The target was a response regulator transcription factor from Tenacibaculum, or possibly one domain of it.

Target sequence: MNDSIEAPIKVEEIVFRKENEERYKSLTCKEKEVFELVIKGNSTKQISEMLFIASNTVSTHRKRIKEKLELFSSSDWFKYAIAFEIPVF

Starting antibody Fv, numbered sequentially along its heavy (H:) and light (L:) chains: VH: EVQLQQSGAELVRAGSSVKMSCKASGYTSSFNIINWVKQRPGQGLEWIGYIYQGFFYTKYNEKFKGKTTLTVDKSSSTAYMQLRSLTSEDSAVYFCARQVLMSPDQKEDYWGQGTTLTVSS VL: DIQMTQTTSSLSASLGDRVTISCRASQDISKSLNWYQQKPDGTVSLLIYYASRLDSGVPSRFSGSGSGTDYSLTISNLEQEDIATYFCQQFKGNTMTFGGGTKLEIK

The two are predicted to dock like this:
């Protein structure tokens, strides 16, 4: 935390991570798998095929993720992904 | 449709620094990353890192830490890459690539035309 | 880092042929793999993502397959416009690496 040019940006990330760590930890293992696949741009159908679970089960996981993390927009998803080092590509 | 316009070719002396740009044109989704890729003459592609403008978060290939600084100007939709302490090993074409995130119907991955950097002794 | 190997650096084939380009990862990448085409003019474009999904506008004569560590790109009915260098690229985790590329030439 030693680059003065980037300090305000890194502080924002650190604050976000500290304020939201418990919410993130409340995701189940399956919810974290679904979260990562959504971030990487997979549809519900594609996630269903990749995880070998029903599409409505994927939809339920997506809903639970949104509720637990209070996600209202795509930018909210990426704030978590970046702060908790979830692959974004 | 998004197009990426990269800054023009650079001829610079060894030991100096250079900063090149990658400007997005056209209207697109609000969430993406800009990857930077190096290609030395007659060689393959080497990932340098990416930048996500939401936190100005950067992720670097370990090989390029200390060599490279990635930045972005949100207001102009322009990403920048600075290379420092240039040597002949840095002579290459540098691509930026904008990956549109959470695009479930089709992957949208757009590359700029490349910026040629020549480092002279 | 995950190493990506394309053993064949150059490949020659005739128009209309079916060619297969191989790519091997040093560890399981769970189909987190893209294929890129670089035309002779230097233009790079995505062909295949997630090992087997065709990007928009890519001709159906291109296909991708594989799992675990072994992946391939197949071009059926080879056309003149397919002269290019083909790169695989892994995106497992938060890093990416490219294979060394396979240059395709038409006899």
């Amino acid at each position: 935390m030693n680059d003065s040019i980037e300090a305000p940006i890194k502080v924002e990330e650190i604050v976000f991570r500290k304020e939201n760590e418990e919410r993130y930890k409340s995701l189940t293992c399956k919810e974290k798998e679904v979260f990562e696949l959504v971030i990487k741009g997979n549809s519900t159908k594609q996630i269903s095929e990749m995880l070998f679970i029903a599409s409505n089960t994927v939809s339920t996981h997506r809903k639970r993720i949104k509720e637990k993390l209070e996600l209202f927009s795509s930018s909210d998803w990426f704030k978590y992904a970046i702060a908790f080092e979830i692959p974004v590509f | 449709e998004v197009q990426l316009q990269q800054s023009g070719a650079e001829l610079v002396r060894a030991g100096s620094s250079v900063k090149m740009s990658c400007k997005a044109s056209g209207y697109t989704s609000s969430f993406n990353i800009i990857n930077w890729v190096k290609q030395r003459p007659g060689q393959g592609l080497e990932w340098i890192g990416y930048i996500y403008q939401g936190f100005f978060y950067t992720k670097y290939n370990e090989k390029f830490k200390g060599k490279t600084t990635l930045t972005v100007d949100k207001s102009s939709s322009t990403a920048y890459m600075q290379l420092r302490s240039l040597t002949s090993e840095d002579s290459a074409v540098y691509f930026c690539a904008r990956q549109v995130l959470m695009s479930p119907d089709q992957k949208e991955d757009y590359w700029g035309q490349g910026t040629t950097l020549t480092v002279s002794s | 880092d995950i190493q990506m190997t394309q053993t064949t650096s150059s490949l020659s084939a005739s128009l209309g042929d079916r060619v297969t380009i191989s790519c091997r990862a040093s560890q399981d990448i769970s189909k987190s793999l893209n294929w890129y085409q670089q035309k002779p003019d230097g233009t790079v474009s995505l062909l295949i993502y997630y090992a087997s999904r065709l990007d928009s506008g890519v001709p159906s004569r291109f296909s991708g397959s594989g799992s675990g560590t072994d992946y391939s790109l197949t071009i059926s009915n080879l056309e003149q416009e397919d002269i290019a260098t083909y790169f695989c690229q892994q995106f497992k985790g938060n890093t990416m690496t490219f294979g060394g590329g396979t240059k395709l030439e038409i006899k």

All structures and binding effects described here were computed and would need experimental confirmation.

For the first candidate, carrying H:Y52L in CDR-H2, predicted association was favored over the starting design. The tyrosine had rested against the target's F78 and I82, whereas leucine kept only I82. Nearby H:F55 gained S75 and F78 while leaving E13, and H:F31 lost S74 and F78. The smaller side chain may have let H:F55 settle onto this hydrophobic helix face. The candidate became the working design.

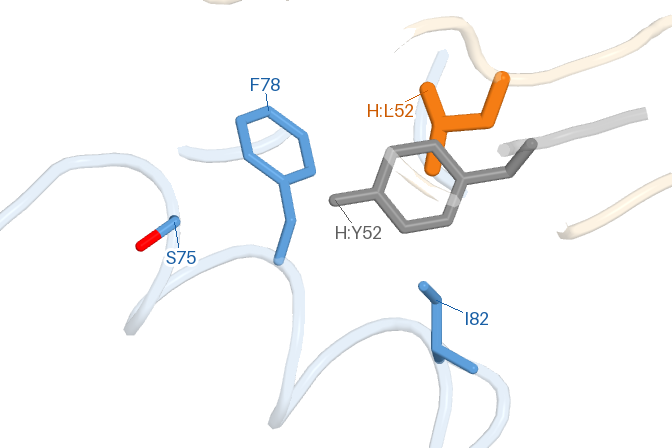
H:Y52L with target residues S75, F78 and I82, showing the old side chain in gray, the new one in orange and the target's residues in blue. Only one of the repeated predictions is pictured each time, with dashes for its possible hydrogen bonds; some don't hold up in repeat predictions, and the text doesn't count them.

Introducing H:S103N and L:F91S together raised the predicted affinity. In CDR-H3, asparagine only grazed G41, as serine had. In CDR-L3, the new serine preserved the phenylalanine's contact with the target's terminal F89 and added a hydrogen bond to its backbone. H:F31 regained F78, although L:Y50 and L:R53 lost hydrogen bonds to N42. A small hydroxyl group plausibly suited the polar chain end, but neither mutation was tested alone. Both were carried forward.

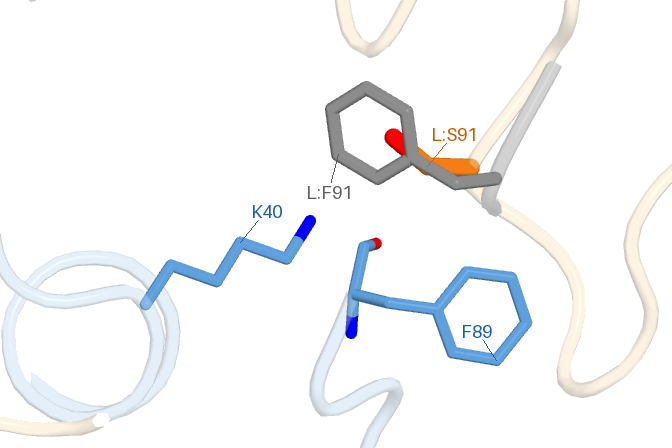
L:F91S with target residues K40 and F89, the old binder superimposed on the new pose.

With H:I33T in CDR-H1, modelled binding rose. Isoleucine had lain against F89, while threonine only brushed V88, and H:Q99 picked up contact with F89. The shorter, more polar residue may have left the target's tail more room. This mutation joined the working design.

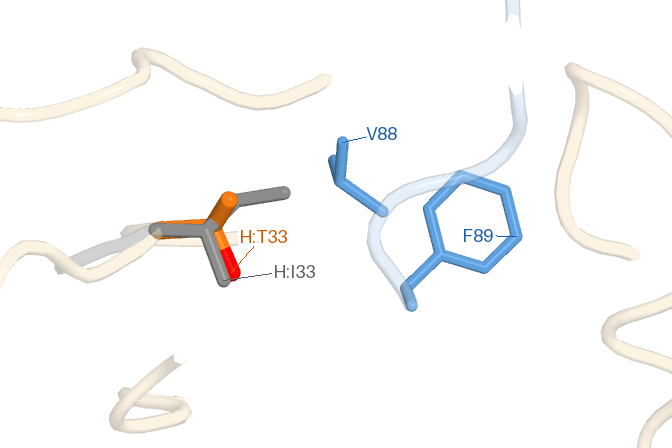
H:I33T with target residues V88 and F89.

The candidate carrying H:K107Y in CDR-H3 was predicted to associate less favorably than the working design. Lysine had leaned on G41. With tyrosine, the main chain at this position formed hydrogen bonds to the G41 backbone and to Q46, while H:P104 lost N42 and S43. The new bonds did not involve the aromatic ring and evidently brought no net benefit, so lysine was retained.

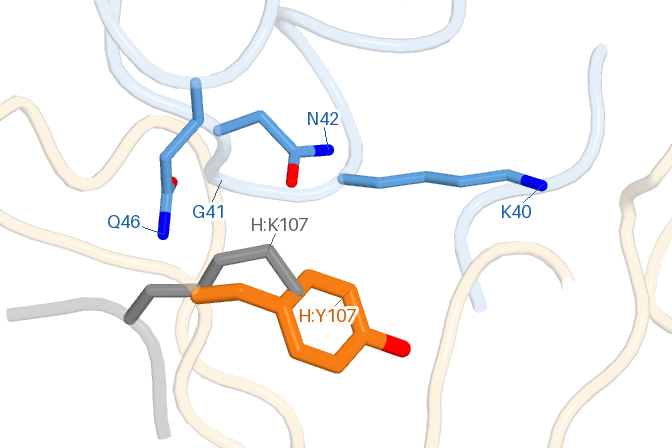
H:K107Y with target residues K40, G41, N42 and Q46, the old binder overlaid on the new pose.

Introducing H:Q106G left the computed affinity about the same. Glutamine had made no steady target contact, and glycine only skimmed G41, N42, S43 and Q46. H:K107 gained a backbone hydrogen bond with G41 as H:P104 lost N42 and S43, changes that may have offset each other. The working design was unchanged.

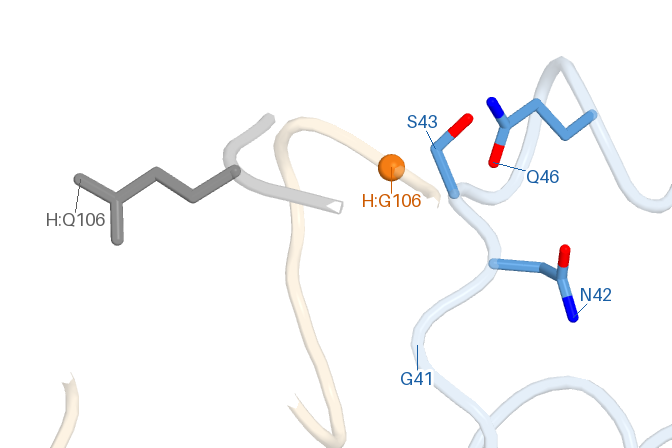
H:Q106G with target residues G41, N42, S43 and Q46, the old binder aligned to the new pose.

When H:Q106G and H:K107Y were combined, predicted binding stayed roughly level. Glycine lay loosely beside G41, S43 and Q46, and the tyrosine's main chain again bonded to G41 and Q46. Because tyrosine alone had been unfavorable, a flexible neighbor may have helped the loop accommodate it. The pair was not adopted.

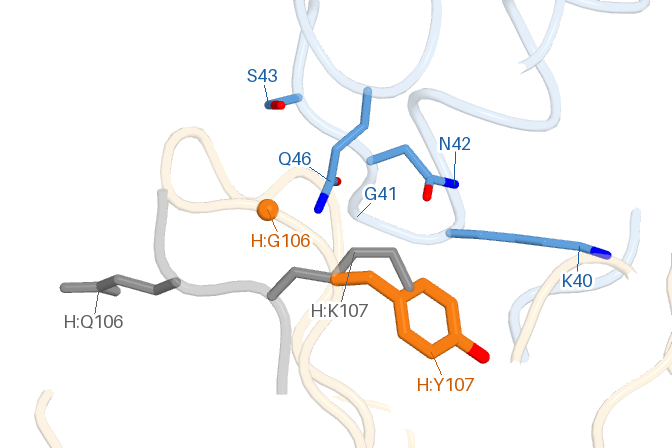
H:K107Y and H:Q106G with target residues K40, G41, N42, S43 and Q46, the old binder superimposed on the new pose.

For the candidate carrying H:P104G and L:S32Y, modelled association was strongly disfavored relative to the working design. Proline had sat against N42 and S43, whereas glycine scarcely reached S43, and H:M102 lost its packing and backbone hydrogen bond with I39. In CDR-L1, tyrosine replaced a faint contact with K40 by a hydrogen bond to E36 and packing against L37 and K40. These gains did not rescue the pair, which was discarded.

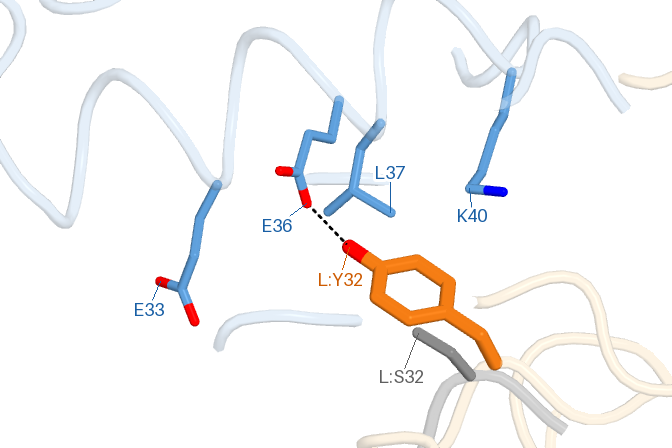
L:S32Y with target residues E33, E36, L37 and K40.

Introducing H:D109V sharply lowered the predicted affinity. Neither side chain contacted the target steadily. Elsewhere, H:F31 lost I5 and the light chain gained hydrogen bonds to K40 and E85, which did not explain so large a decline. The aspartate, which was kept, may have supported the conformation of CDR-H3 from its base.

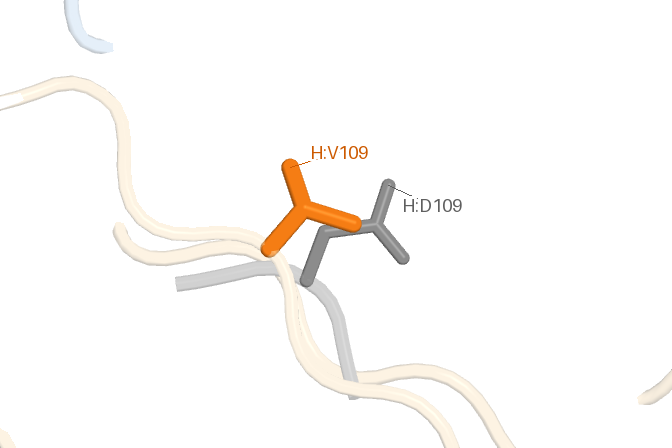
H:D109V, with no target residue close enough to be drawn.

Given H:P104G alone, computed binding dropped steeply. Contact with N42 and S43 again dwindled to a light touch on S43, and the pose shifted, costing H:L52 its contact with I82 and H:G54 its backbone hydrogen bond with I9. This mutation was thus sufficient for a large loss without L:S32Y. Since H:Q106G had also removed the proline's contacts at little cost, the ring's restraint on the loop probably mattered more than its packing. Proline remained in place.

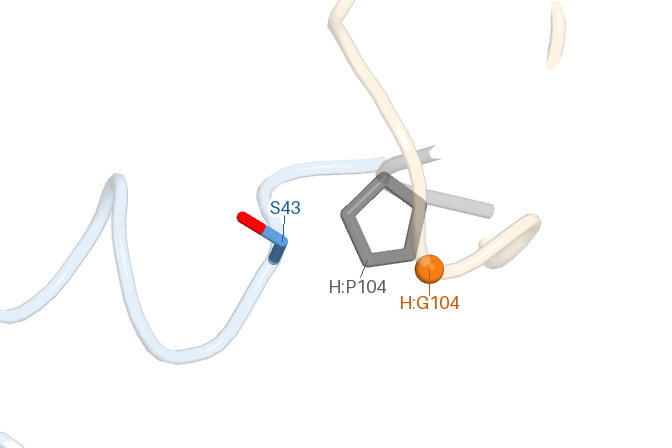
H:P104G with target residue S43, the old binder overlaid on the new pose.

For the candidate with H:M102F and H:Q106G, predicted association was less favorable than for the working design. Methionine had reached V38, I39, S74, W77 and F78 and formed a backbone hydrogen bond with I39. Phenylalanine retained only S74, W77 and F78, while the glycine again made only glancing contacts. As H:Q106G alone had been neutral, the likelier cause was a rigid ring fitting this hydrophobic recess less well than a flexible chain. Neither mutation was kept.

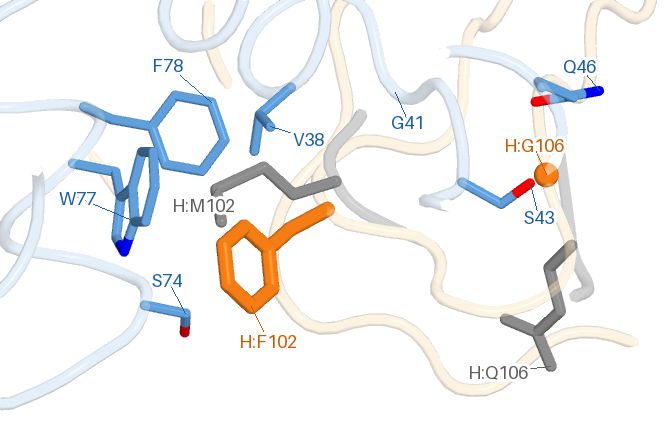
H:M102F and H:Q106G with target residues V38, G41, S43, Q46, S74, W77 and F78.

Introducing H:S29T in CDR-H1 reduced the expected affinity. Serine had lightly touched N2 and D3, whereas threonine made no steady contact. Further away, H:M102 lost I39 and H:P104 lost N42, although the contacts did not reveal how an added methyl group would cause this. The working design kept its serine.

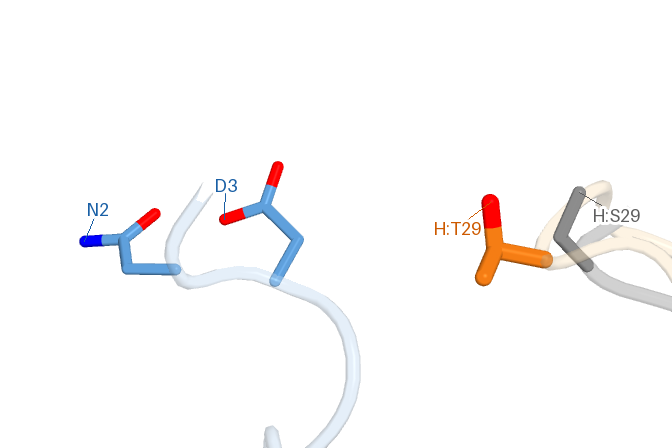
H:S29T with target residues N2 and D3.

With L:N94Y in CDR-L3, modelled binding held about level. Both asparagine and tyrosine rested against E85, so the larger ring found no additional partner, and H:F31 lost I5. The position appeared tolerant, and the mutation was not carried forward.

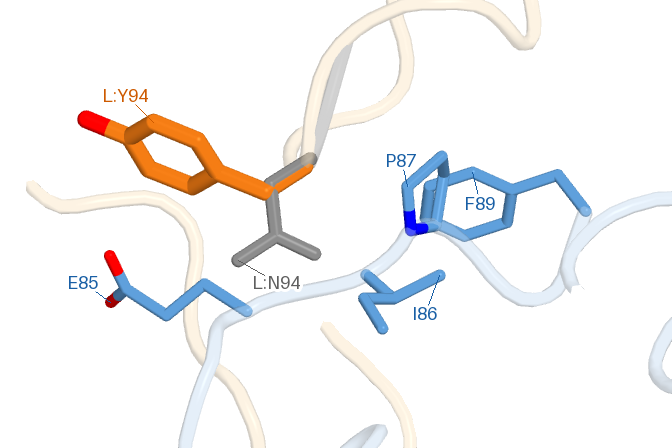
L:N94Y with target residues E85, I86, P87 and F89.

The candidate carrying H:F55W and L:S91N was predicted to associate far less favorably than the working design. Phenylalanine had bridged I9 and V11 to S75, F78 and I82, whereas tryptophan contacted only S75, K79 and I82. H:G54 also lost its backbone hydrogen bond with I9, and H:F56 lost P8. The asparagine kept the serine's contacts with K40 and F89 and hydrogen-bonded to the F89 backbone. This pattern suggested that the bulky indole displaced the target's N-terminal segment, though the two mutations were not separated. Both were rejected.

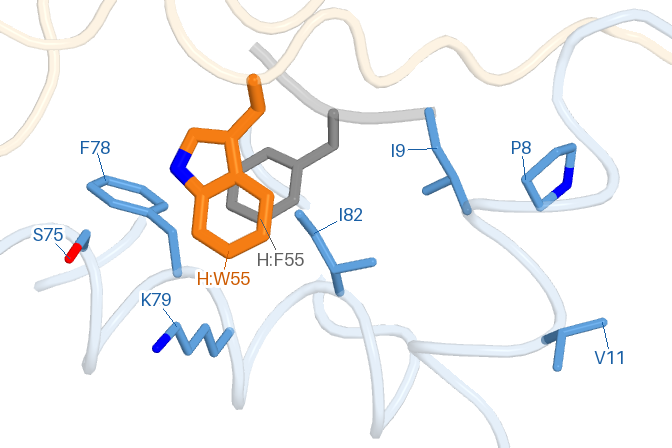
H:F55W with target residues P8, I9, V11, S75, F78, K79 and I82.

Introducing H:Y50F and H:G54N in CDR-H2 left the predicted affinity essentially unchanged. Phenylalanine met V88 and F89 as tyrosine had, suggesting that the hydroxyl was dispensable. Asparagine preserved the glycine's hydrogen bond with I9, which required only main-chain atoms. H:K74 gained a salt bridge with E6, while H:Y57 lost E13. The working design stayed as it was.

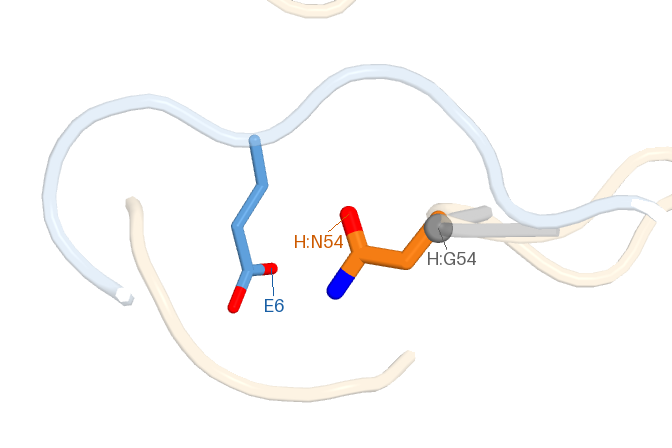
H:G54N with target residue E6.

Given L:R53N in CDR-L2, computed binding dropped. Arginine had formed a salt bridge with E49 and lain along M50, whereas the shorter, neutral asparagine only grazed M50. H:M102 also lost its hold on I39. Both length and positive charge probably suited this site, and arginine was retained.

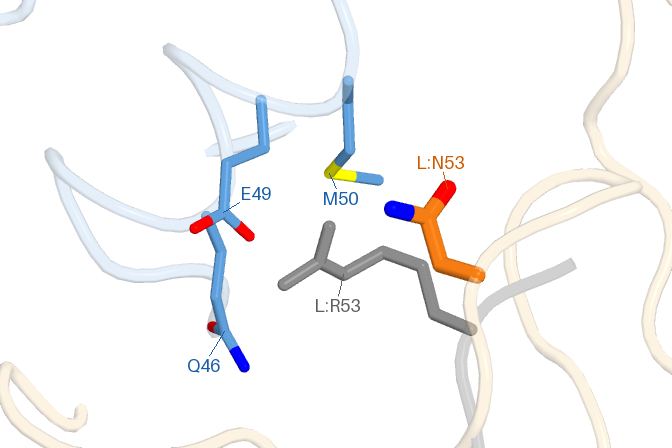
L:R53N with target residues Q46, E49 and M50.

The best design overall therefore carried H:I33T, H:Y52L, H:S103N and L:F91S. It was predicted to bind far better than the starting design, and its interface was modelled with confidence.

Final sequence: VH: EVQLQQSGAELVRAGSSVKMSCKASGYTSSFNTINWVKQRPGQGLEWIGYILQGFFYTKYNEKFKGKTTLTVDKSSSTAYMQLRSLTSEDSAVYFCARQVLMNPDQKEDYWGQGTTLTVSS VL: DIQMTQTTSSLSASLGDRVTISCRASQDISKSLNWYQQKPDGTVSLLIYYASRLDSGVPSRFSGSGSGTDYSLTISNLEQEDIATYFCQQSKGNTMTFGGGTKLEIK

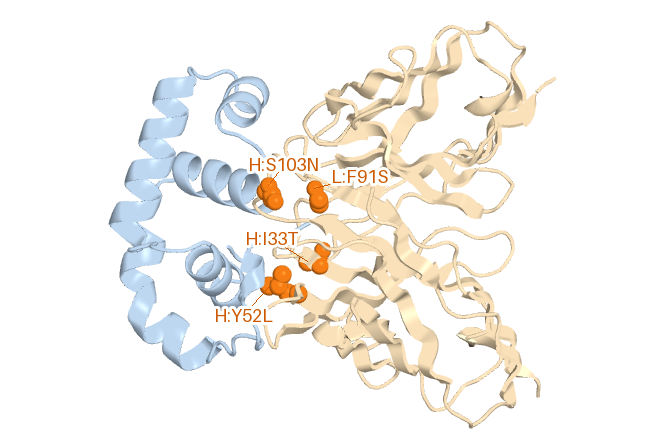
The whole final complex, with the target in pale blue, the binder in pale orange and side chains that differ from the start as orange spheres.

Taken together, the predictions favored closely fitted hydrophobic side chains over the target's helix face around F78 and I82. These were leucine at H:52, phenylalanine at H:31 and H:55, and a flexible methionine at H:102 reaching across to V38 and I39. CDR-H2 also held I9 through backbone hydrogen bonds. The tail at V88 and F89 was suited by an aromatic ring at H:50 and smaller polar residues at H:33 and, with less certainty, L:91. Beside E49 and M50, the predictions favored a long, positively charged side chain at L:53.

The models argued against replacing the proline at H:104 with glycine or the aspartate at H:109 with valine, both of which may shape CDR-H3. They also disfavored threonine at H:29, tyrosine at H:107 unless glycine preceded it and, on the evidence of paired mutations, bulkier rings at H:55 and H:102. Positions H:54, H:106 and L:94 tolerated the changes tried without predicted benefit, and additional hydrogen bonds were not by themselves a reliable sign of improvement.